The target was a DUF3052 domain-containing protein from unclassified Betaproteobacteria.

Target sequence: MRVLALNPPAHFRALLADAPADLVWLARVAPFDCAVAFADSAKELRAIFTKLEPKLTQDGMIWIAWPKKAAATKTDLHENLVRDIGLDADLVDIKVCAIDSTWSGLKFVRRVRDRVKS

Starting minibinder sequence: NESDRQALFFMAELFADLGVSRKSSRQFFTRQLKRNGYSPETTRRAADRLVRLVDKLRKGKADPSDRQEVLDILQ

Modelled complex:
């Protein structure tokens, strides 16, 4: 499993330093099975999907993290907008999960009917 | 703290999604709990529950009580 982290906050970067050897963490954007990408704005989020969607494997996933309302970071992002931007990138959300106390997360995958089978 | 605990739950989600072994999951959670200052016994109990949470998430059988069991140990 090849994994990317984009724009991770310091605490999340520290967790990655102890990451299991089972995972292959990519140093650069390349074809990946899983990404965790942190975004503070809709503009940044659209750029993230433009960069990542072409490299996502057919059965892979993208976790998008954005600041919760209570976080100090100001953002124009909220769950419905993150969902809409992901749908515009031809992906669908299948799970909501907090990343930590300040970041909310949505898990995006390719639609089953959009996956290449041959 | 609260941020650290939520991050451990998210790592459990990732480990379930990515097929990280029980052994590697336990090693990761043990290291993180020790770095957060928990006693050896609390660390062992919480790491055990976090590994079980990964297994339940992988099988689609996790529910809110699984997270609460971890939180109860860490209180």
């Amino acid at each position: 499993m090849r994994v990317l982290a984009l724009n991770p906050p310091a605490h999340f970067r520290a967790l990655l330093a102890d990451a299991p050897a089972d995972l292959v963490w990519l140093a650069r954007v390349a074809p990946f099975d899983c990404a965790v990408a942190f975004a503070d704005s809709a503009k940044e989020l659209r750029a993230i999907f433009t960069k990542l969607e072409p490299k996502l494997t057919q059965d892979g996933m993208i976790w998008i993290a954005w600041p919760k309302k209570a976080a100090a970071t100001k953002t124009d992002l909220h769950e419905n907008l993150v969902r809409d931007i992901g749908l515009d990138a031809d992906l669908v959300d299948i799970k909501v999960c907090a990343i930590d106390s300040t970041w909310s997360g949505l898990k995006f995958v390719r639609r089953v009917r959009d996956r290449v089978k041959s | 703290n609260e941020s650290d605990r939520q991050a451990l739950f998210f790592m459990a989600e990732l480990f379930a999604d990515l097929g990280v072994s029980r052994k590697s999951s336990r090693q990761f959670f043990t290291r993180q709990l020790k770095r957060n200052g928990y006693s050896p016994e609390t660390t062992r109990r919480a790491a055990d529950r976090l590994v079980r949470l990964v297994d339940k998430l992988r099988k689609g059988k996790a529910d809110p009580s699984d997270r609460q069991e971890v939180l109860d140990i860490l209180q």

All structures and binding effects described here were predicted by computation, not measured.

The first mutant combined S24Q and R58K. Binder S24, in helix 2, had formed a hydrogen bond to target D22, while R58 in helix 3 had no stable contact with the target. Predicted affinity was essentially unchanged, and the starting design remained the incumbent. Q24 lay against target P20 and D22 and hydrogen-bonded to the backbone of A21 and D22, while K58 stayed off the interface. The new contacts may simply have compensated for the serine's lost bond.

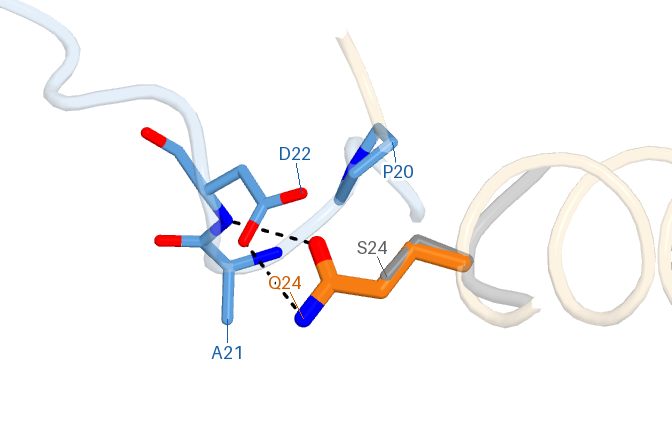
S24Q near target P20, A21 and D22, with the old side chain in gray, the new one in orange and target residues in blue. The close-ups each come from a single predicted structure, whose polar contacts are dashed; only those that persist from model to model count as bonds in the text.

R35F replaced a helix 2 arginine that had formed a salt bridge with target D18. The mutant ranked about level with the incumbent and was not kept. F35 found no lasting partner, but binder R31 gained a salt bridge to D18, which probably made up for the loss.

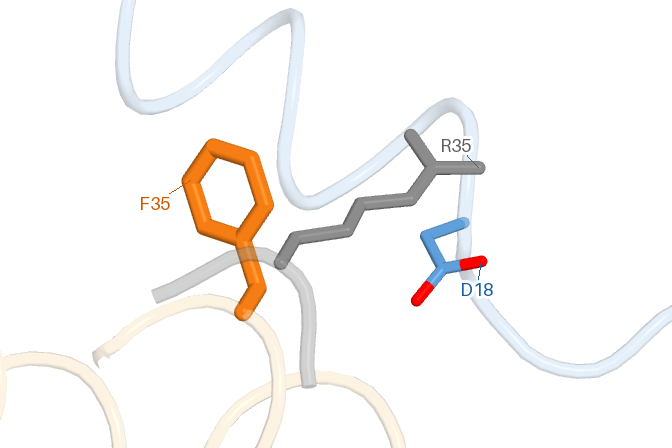
R35F shown with target D18.

In helix 1, F15Y added a hydroxyl to a ring that had rested against target P20. The calculation showed no preference, so F15 stayed. Y15 preserved the proline contact, suggesting that either aromatic ring could serve here. In the binder's loop, V20 lost its contact with target D22 and S21 lost a hydrogen bond to it, at no evident net cost.

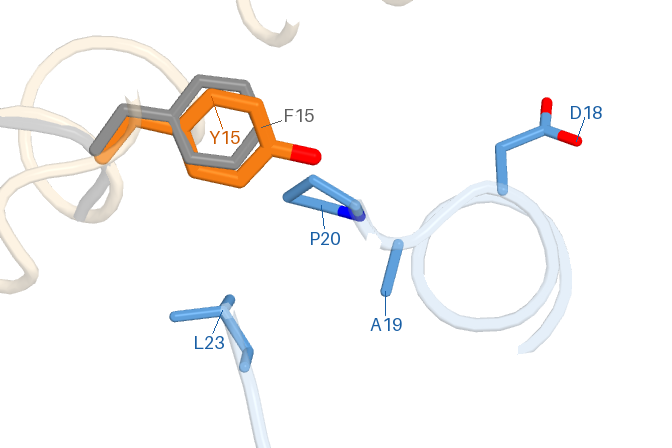
F15Y beside target D18, A19, P20 and L23.

The mutation R67V altered a helix 4 residue that had only grazed target C97. The modelled interaction was about as strong as before, and the mutation was dropped. V67 had no persistent target contact, while binder R31 settled against target D18. Position 67 appeared too peripheral to contribute much.

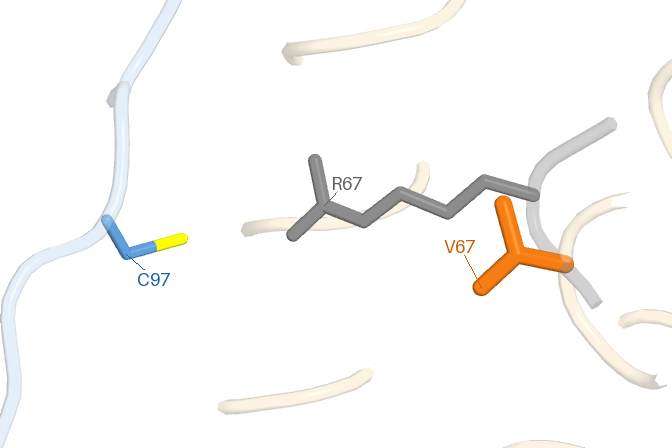
R67V shown with target C97.

A7S was paired with S24Q. Binder A7, in helix 1, had lightly touched target L15, I99 and D100, and S24 had hydrogen-bonded to target D22. Predicted affinity rose, and the double mutant became the incumbent. S7 kept the light contacts and also brushed target H11. Q24 lay against target D22 and bonded to the backbone of A21, and binder R31 came to rest on target D18. The longer reach of glutamine and the added serine hydroxyl may both have helped, but neither mutation was tested alone, and S24Q had brought no gain alongside R58K.

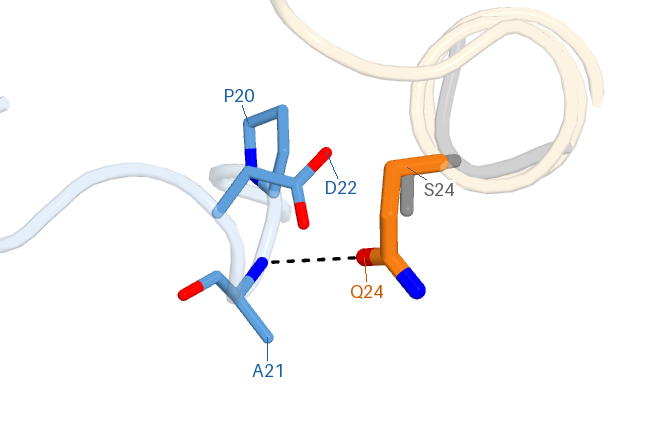
S24Q with target P20, A21 and D22.

The next mutant carried E13Q and S21T. In helix 1, E13 had formed a salt bridge with target K95 and touched C97; in the loop, S21 had bonded to target D22 through both backbone and side chain. The pair was neither favored nor disfavored and was set aside. Q13 lay against target W63 and K95, T21 had no stable contact, and Q24 lost its bond to target A21. Gains elsewhere may have offset these losses: binder D17 hydrogen-bonded to target W63, and binder L18 and F28 reached target V3 and A19, respectively.

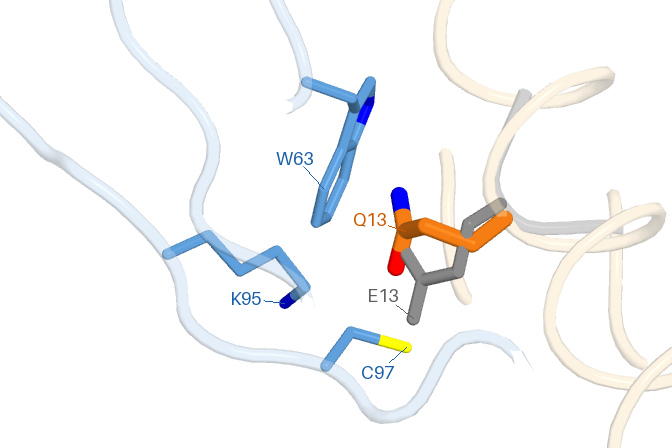
E13Q among target W63, K95 and C97.

Q6I and F10M were introduced together in helix 1. Q6 had contacted target A98 and D100, with a hydrogen bond to the A98 backbone, and F10 had sat among target F12, V36, W63 and I99. This mutant was predicted to bind much more weakly and was discarded. I6 touched I99 and D100 without the hydrogen bond, and M10 no longer reached V36. Binder S21 and Q24 also lost their hydrogen bonds to the target, although S3, E13 and D17 gained contacts. A flexible methionine plausibly filled the hydrophobic pocket less well than a phenyl ring, but the β-branched isoleucine could also have contributed.

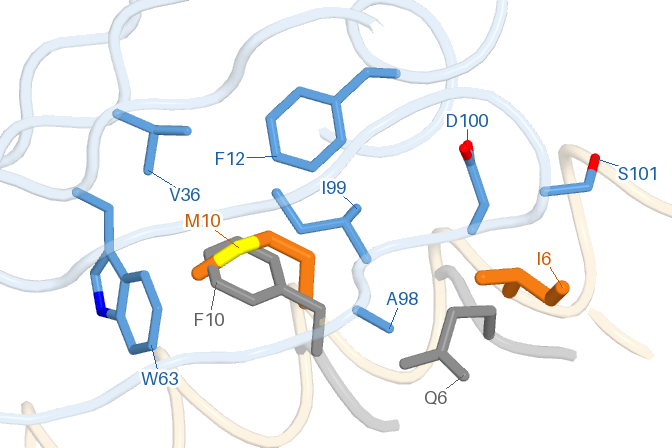
F10M and Q6I with target F12, V36, W63, A98, I99 and D100.

Another double mutant joined D17K in helix 1 to V20Q in the loop. D17 had touched target M61 and formed a salt bridge with K107, while V20 had leaned on target P20 and L23. Predicted affinity fell sharply, and the incumbent stood. Both new side chains kept the nonpolar neighbors, but K17 placed a positive charge close to K107. Binder S21 lost its bonds to target D22, and Q24 shifted its hydrogen bond from target A21 to D22. Turning attraction into repulsion was a likely cause, although it could not be separated from placing a polar glutamine on a hydrophobic patch.

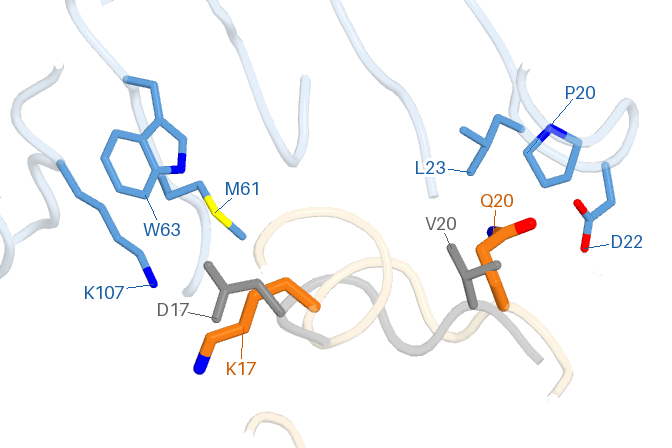
D17K and V20Q with target P20, D22, L23, M61, W63 and K107.

F28W enlarged a helix 2 ring that had covered target L15, D18 and P20. The ranking hardly moved, and F28 was retained. W28 contacted target L15, A19 and P20 and donated a hydrogen bond to the D18 backbone, while binder R31 gained polar contacts with D18. Binder M11 and Q32 both lost touch with L15, however, so the larger ring seemed to gain at its neighbors' expense.

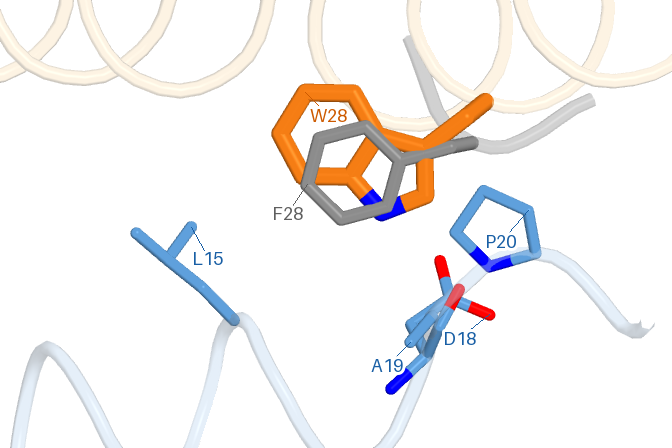
F28W against target L15, D18, A19 and P20.

E2K was then combined with F28V. Binder E2, in helix 1, had made only glancing contact with target S101, whereas F28 had spanned target L15, D18 and P20. The modelled interaction became weaker, and neither mutation was kept. K2 had no stable partner, and V28 reached only P20; binder R31 gained a salt bridge to D18. Valine was probably too small to cover this surface, although an effect of the charge reversal at position 2 was not excluded.

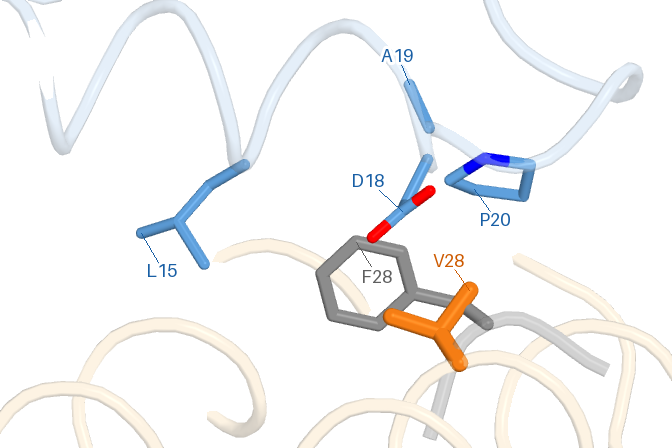
F28V against target L15, D18, A19 and P20.

S21A and F28L changed the loop serine that had hydrogen-bonded to target D22 and the ring that had lain across target L15, D18 and P20. The calculation disfavored the pair, leaving the incumbent in place. Binder A21 made no lasting contact, and L28 kept D18 and P20 but missed L15. Binder F10, F15 and V20 also lost nonpolar contacts, while D17 and R31 gained polar ones. Since loss of the S21 bonds had been tolerated in the mutant containing S21T, the missing aromatic ring was the likelier cause, though it was not isolated.

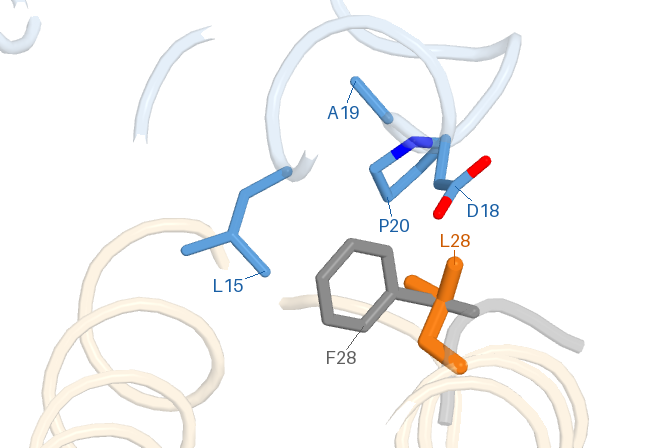
F28L against target L15, D18, A19 and P20.

Q6R replaced the glutamine that had touched target A98 and D100 and bonded to the A98 backbone. Predicted affinity stayed about the same, and the mutation was not adopted. R6 lay along target D100 and S101, with its charge close to target K68. Any benefit from approaching the acidic D100 may have been cancelled by repulsion from the lysine and loss of the hydrogen bond.

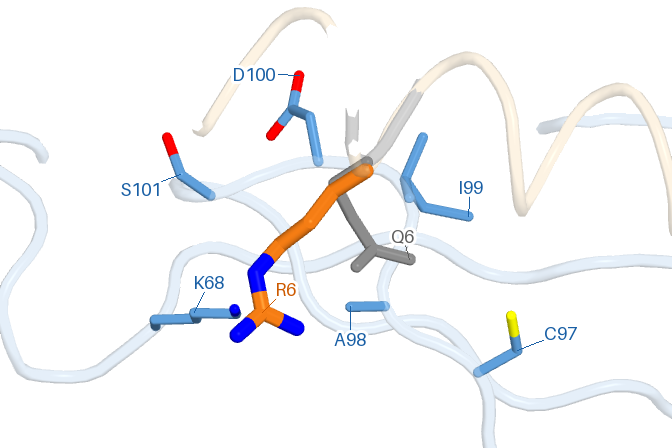
Q6R near target K68, A98, D100 and S101.

In helix 1, L18Y changed a leucine that had nestled among target M1, L23 and C34. The mutant ranked far worse and was rejected. Y18 contacted M1, V3 and L23 of the target but not C34, and binder S21 lost a hydrogen bond to target D22. These modest changes did not fully explain so large a drop; the site may have been poorly suited to a bulky, rigid ring with a polar tip.

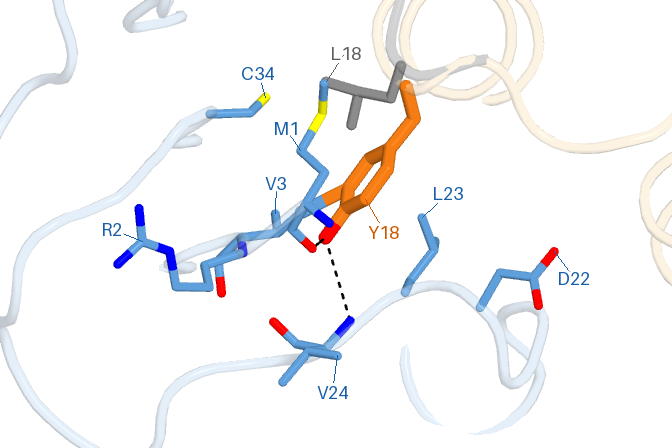
L18Y among target M1, V3, D22, L23 and C34.

L14T affected a helix 1 leucine in loose contact with target C34, V36 and W63. It was predicted to bind more weakly, so L14 stayed. T14 made no consistent contact with the target. The shorter, more polar side chain probably left this hydrophobic surface less well covered, and threonine is also less favorable in a helix than leucine.

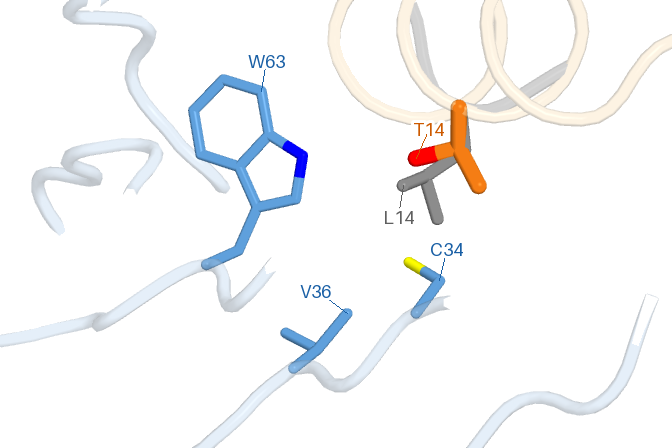
L14T facing target C34, V36 and W63.

R35K exchanged one basic residue for another at a helix 2 position that had been paired with target D18. The modelled interaction held steady, and the incumbent was unchanged. K35 formed the same salt bridge, consistent with a tolerant position that had also accepted phenylalanine.

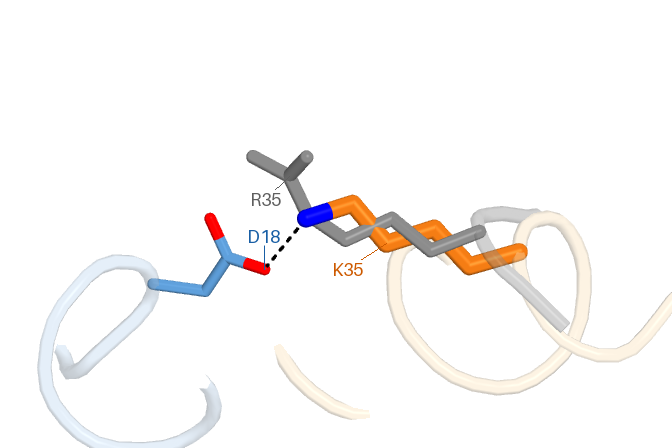
R35K shown with target D18.

Q6L put leucine in place of the glutamine that had contacted target A98 and D100 and hydrogen-bonded to the A98 backbone. The mutant was predicted to bind more tightly and became the incumbent, carrying A7S and S24Q with it. L6 fitted against target A98, D100 and S101, and binder S3 gained a hydrogen bond to the S101 backbone. Leucine may have seated this end of helix 1 more snugly, without the charge of arginine or the β-branching of isoleucine, although isoleucine had been tested only with F10M.

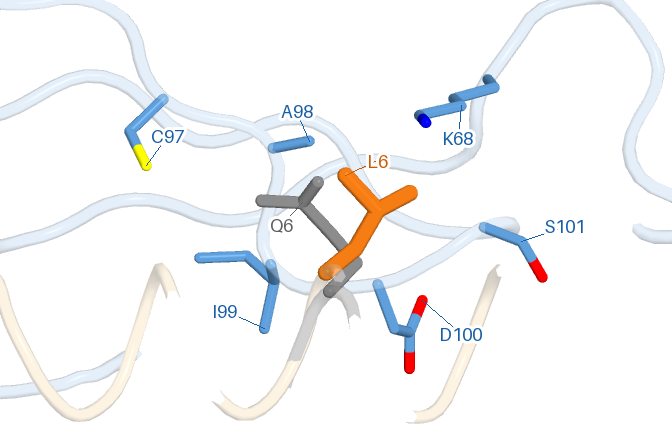
Q6L near target K68, A98, D100 and S101.

On this background, R31K altered a helix 2 arginine that had formed a salt bridge with target D18. There was no appreciable change in predicted affinity, and R31 was retained. K31 rested against D18 and preserved the salt bridge, suggesting that either positive side chain was adequate.

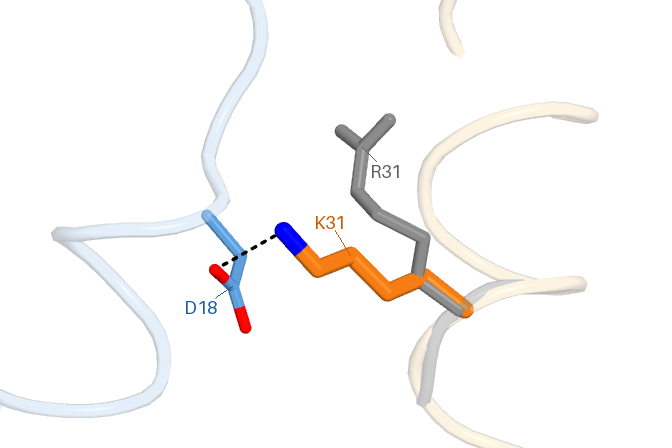
R31K shown with target D18.

F28W and R35K were then tested together. In the incumbent, F28 had contacted target L15 and D18, and R35 had formed a salt bridge with D18. The mutant ranked about the same and was not carried forward. W28 touched target L15, A19 and P20 and bonded to the D18 backbone, and K35 kept the salt bridge. Binder M11 and Q32 again lost contact with L15, so gains and losses appeared to balance as they had with F28W alone.

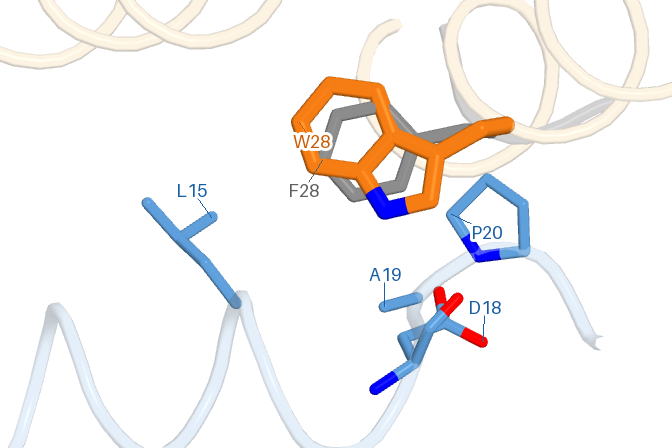
F28W with target L15, D18, A19 and P20.

The best design carried Q6L, A7S and S24Q. It ranked far better than the starting design, and its interface was predicted with confidence.

Final sequence: NESDRLSLFFMAELFADLGVSRKQSRQFFTRQLKRNGYSPETTRRAADRLVRLVDKLRKGKADPSDRQEVLDILQ

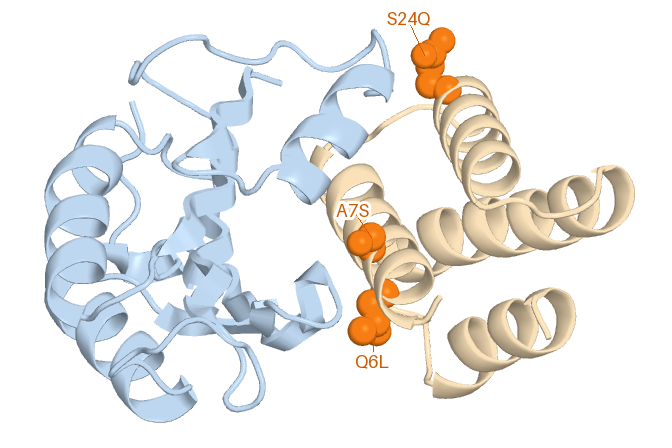
The whole final complex, with the target in pale blue, the binder in pale orange and the side chains that differ from the start as orange spheres.

Overall, the predictions favored a binder whose first helix laid a hydrophobic face across the target's strands and adjoining residues. That face comprised phenylalanine at position 10, among target F12, V36, W63 and I99; leucine at 14, over target V36; and leucine at 18, among target M1, V3, L23 and C34. Leucine at 6 extended it toward target A98, D100 and S101 and was the only mutation favored on its own. Acidic residues at binder positions 13 and 17 met target K95 and K107, respectively, with the charge at 13 appearing dispensable.

On helix 2, the calculation favored an aromatic residue at 28, either phenylalanine or tryptophan, large enough to reach target L15. Arginine or lysine at 31 and 35 paired with target D18, although the charge at 35 could be spared. Serine at 7 and glutamine at 24 were favored as a pair; in the final model, S7 hydrogen-bonded to target H11 and Q24 lay against target P20 and D22.

The predictions argued against tyrosine at binder position 18 and threonine at 14. With less certainty, because the evidence came from double mutants, they also argued against valine or leucine at 28, methionine at 10 together with isoleucine at 6, and a positive charge at 17 together with a polar residue at 20.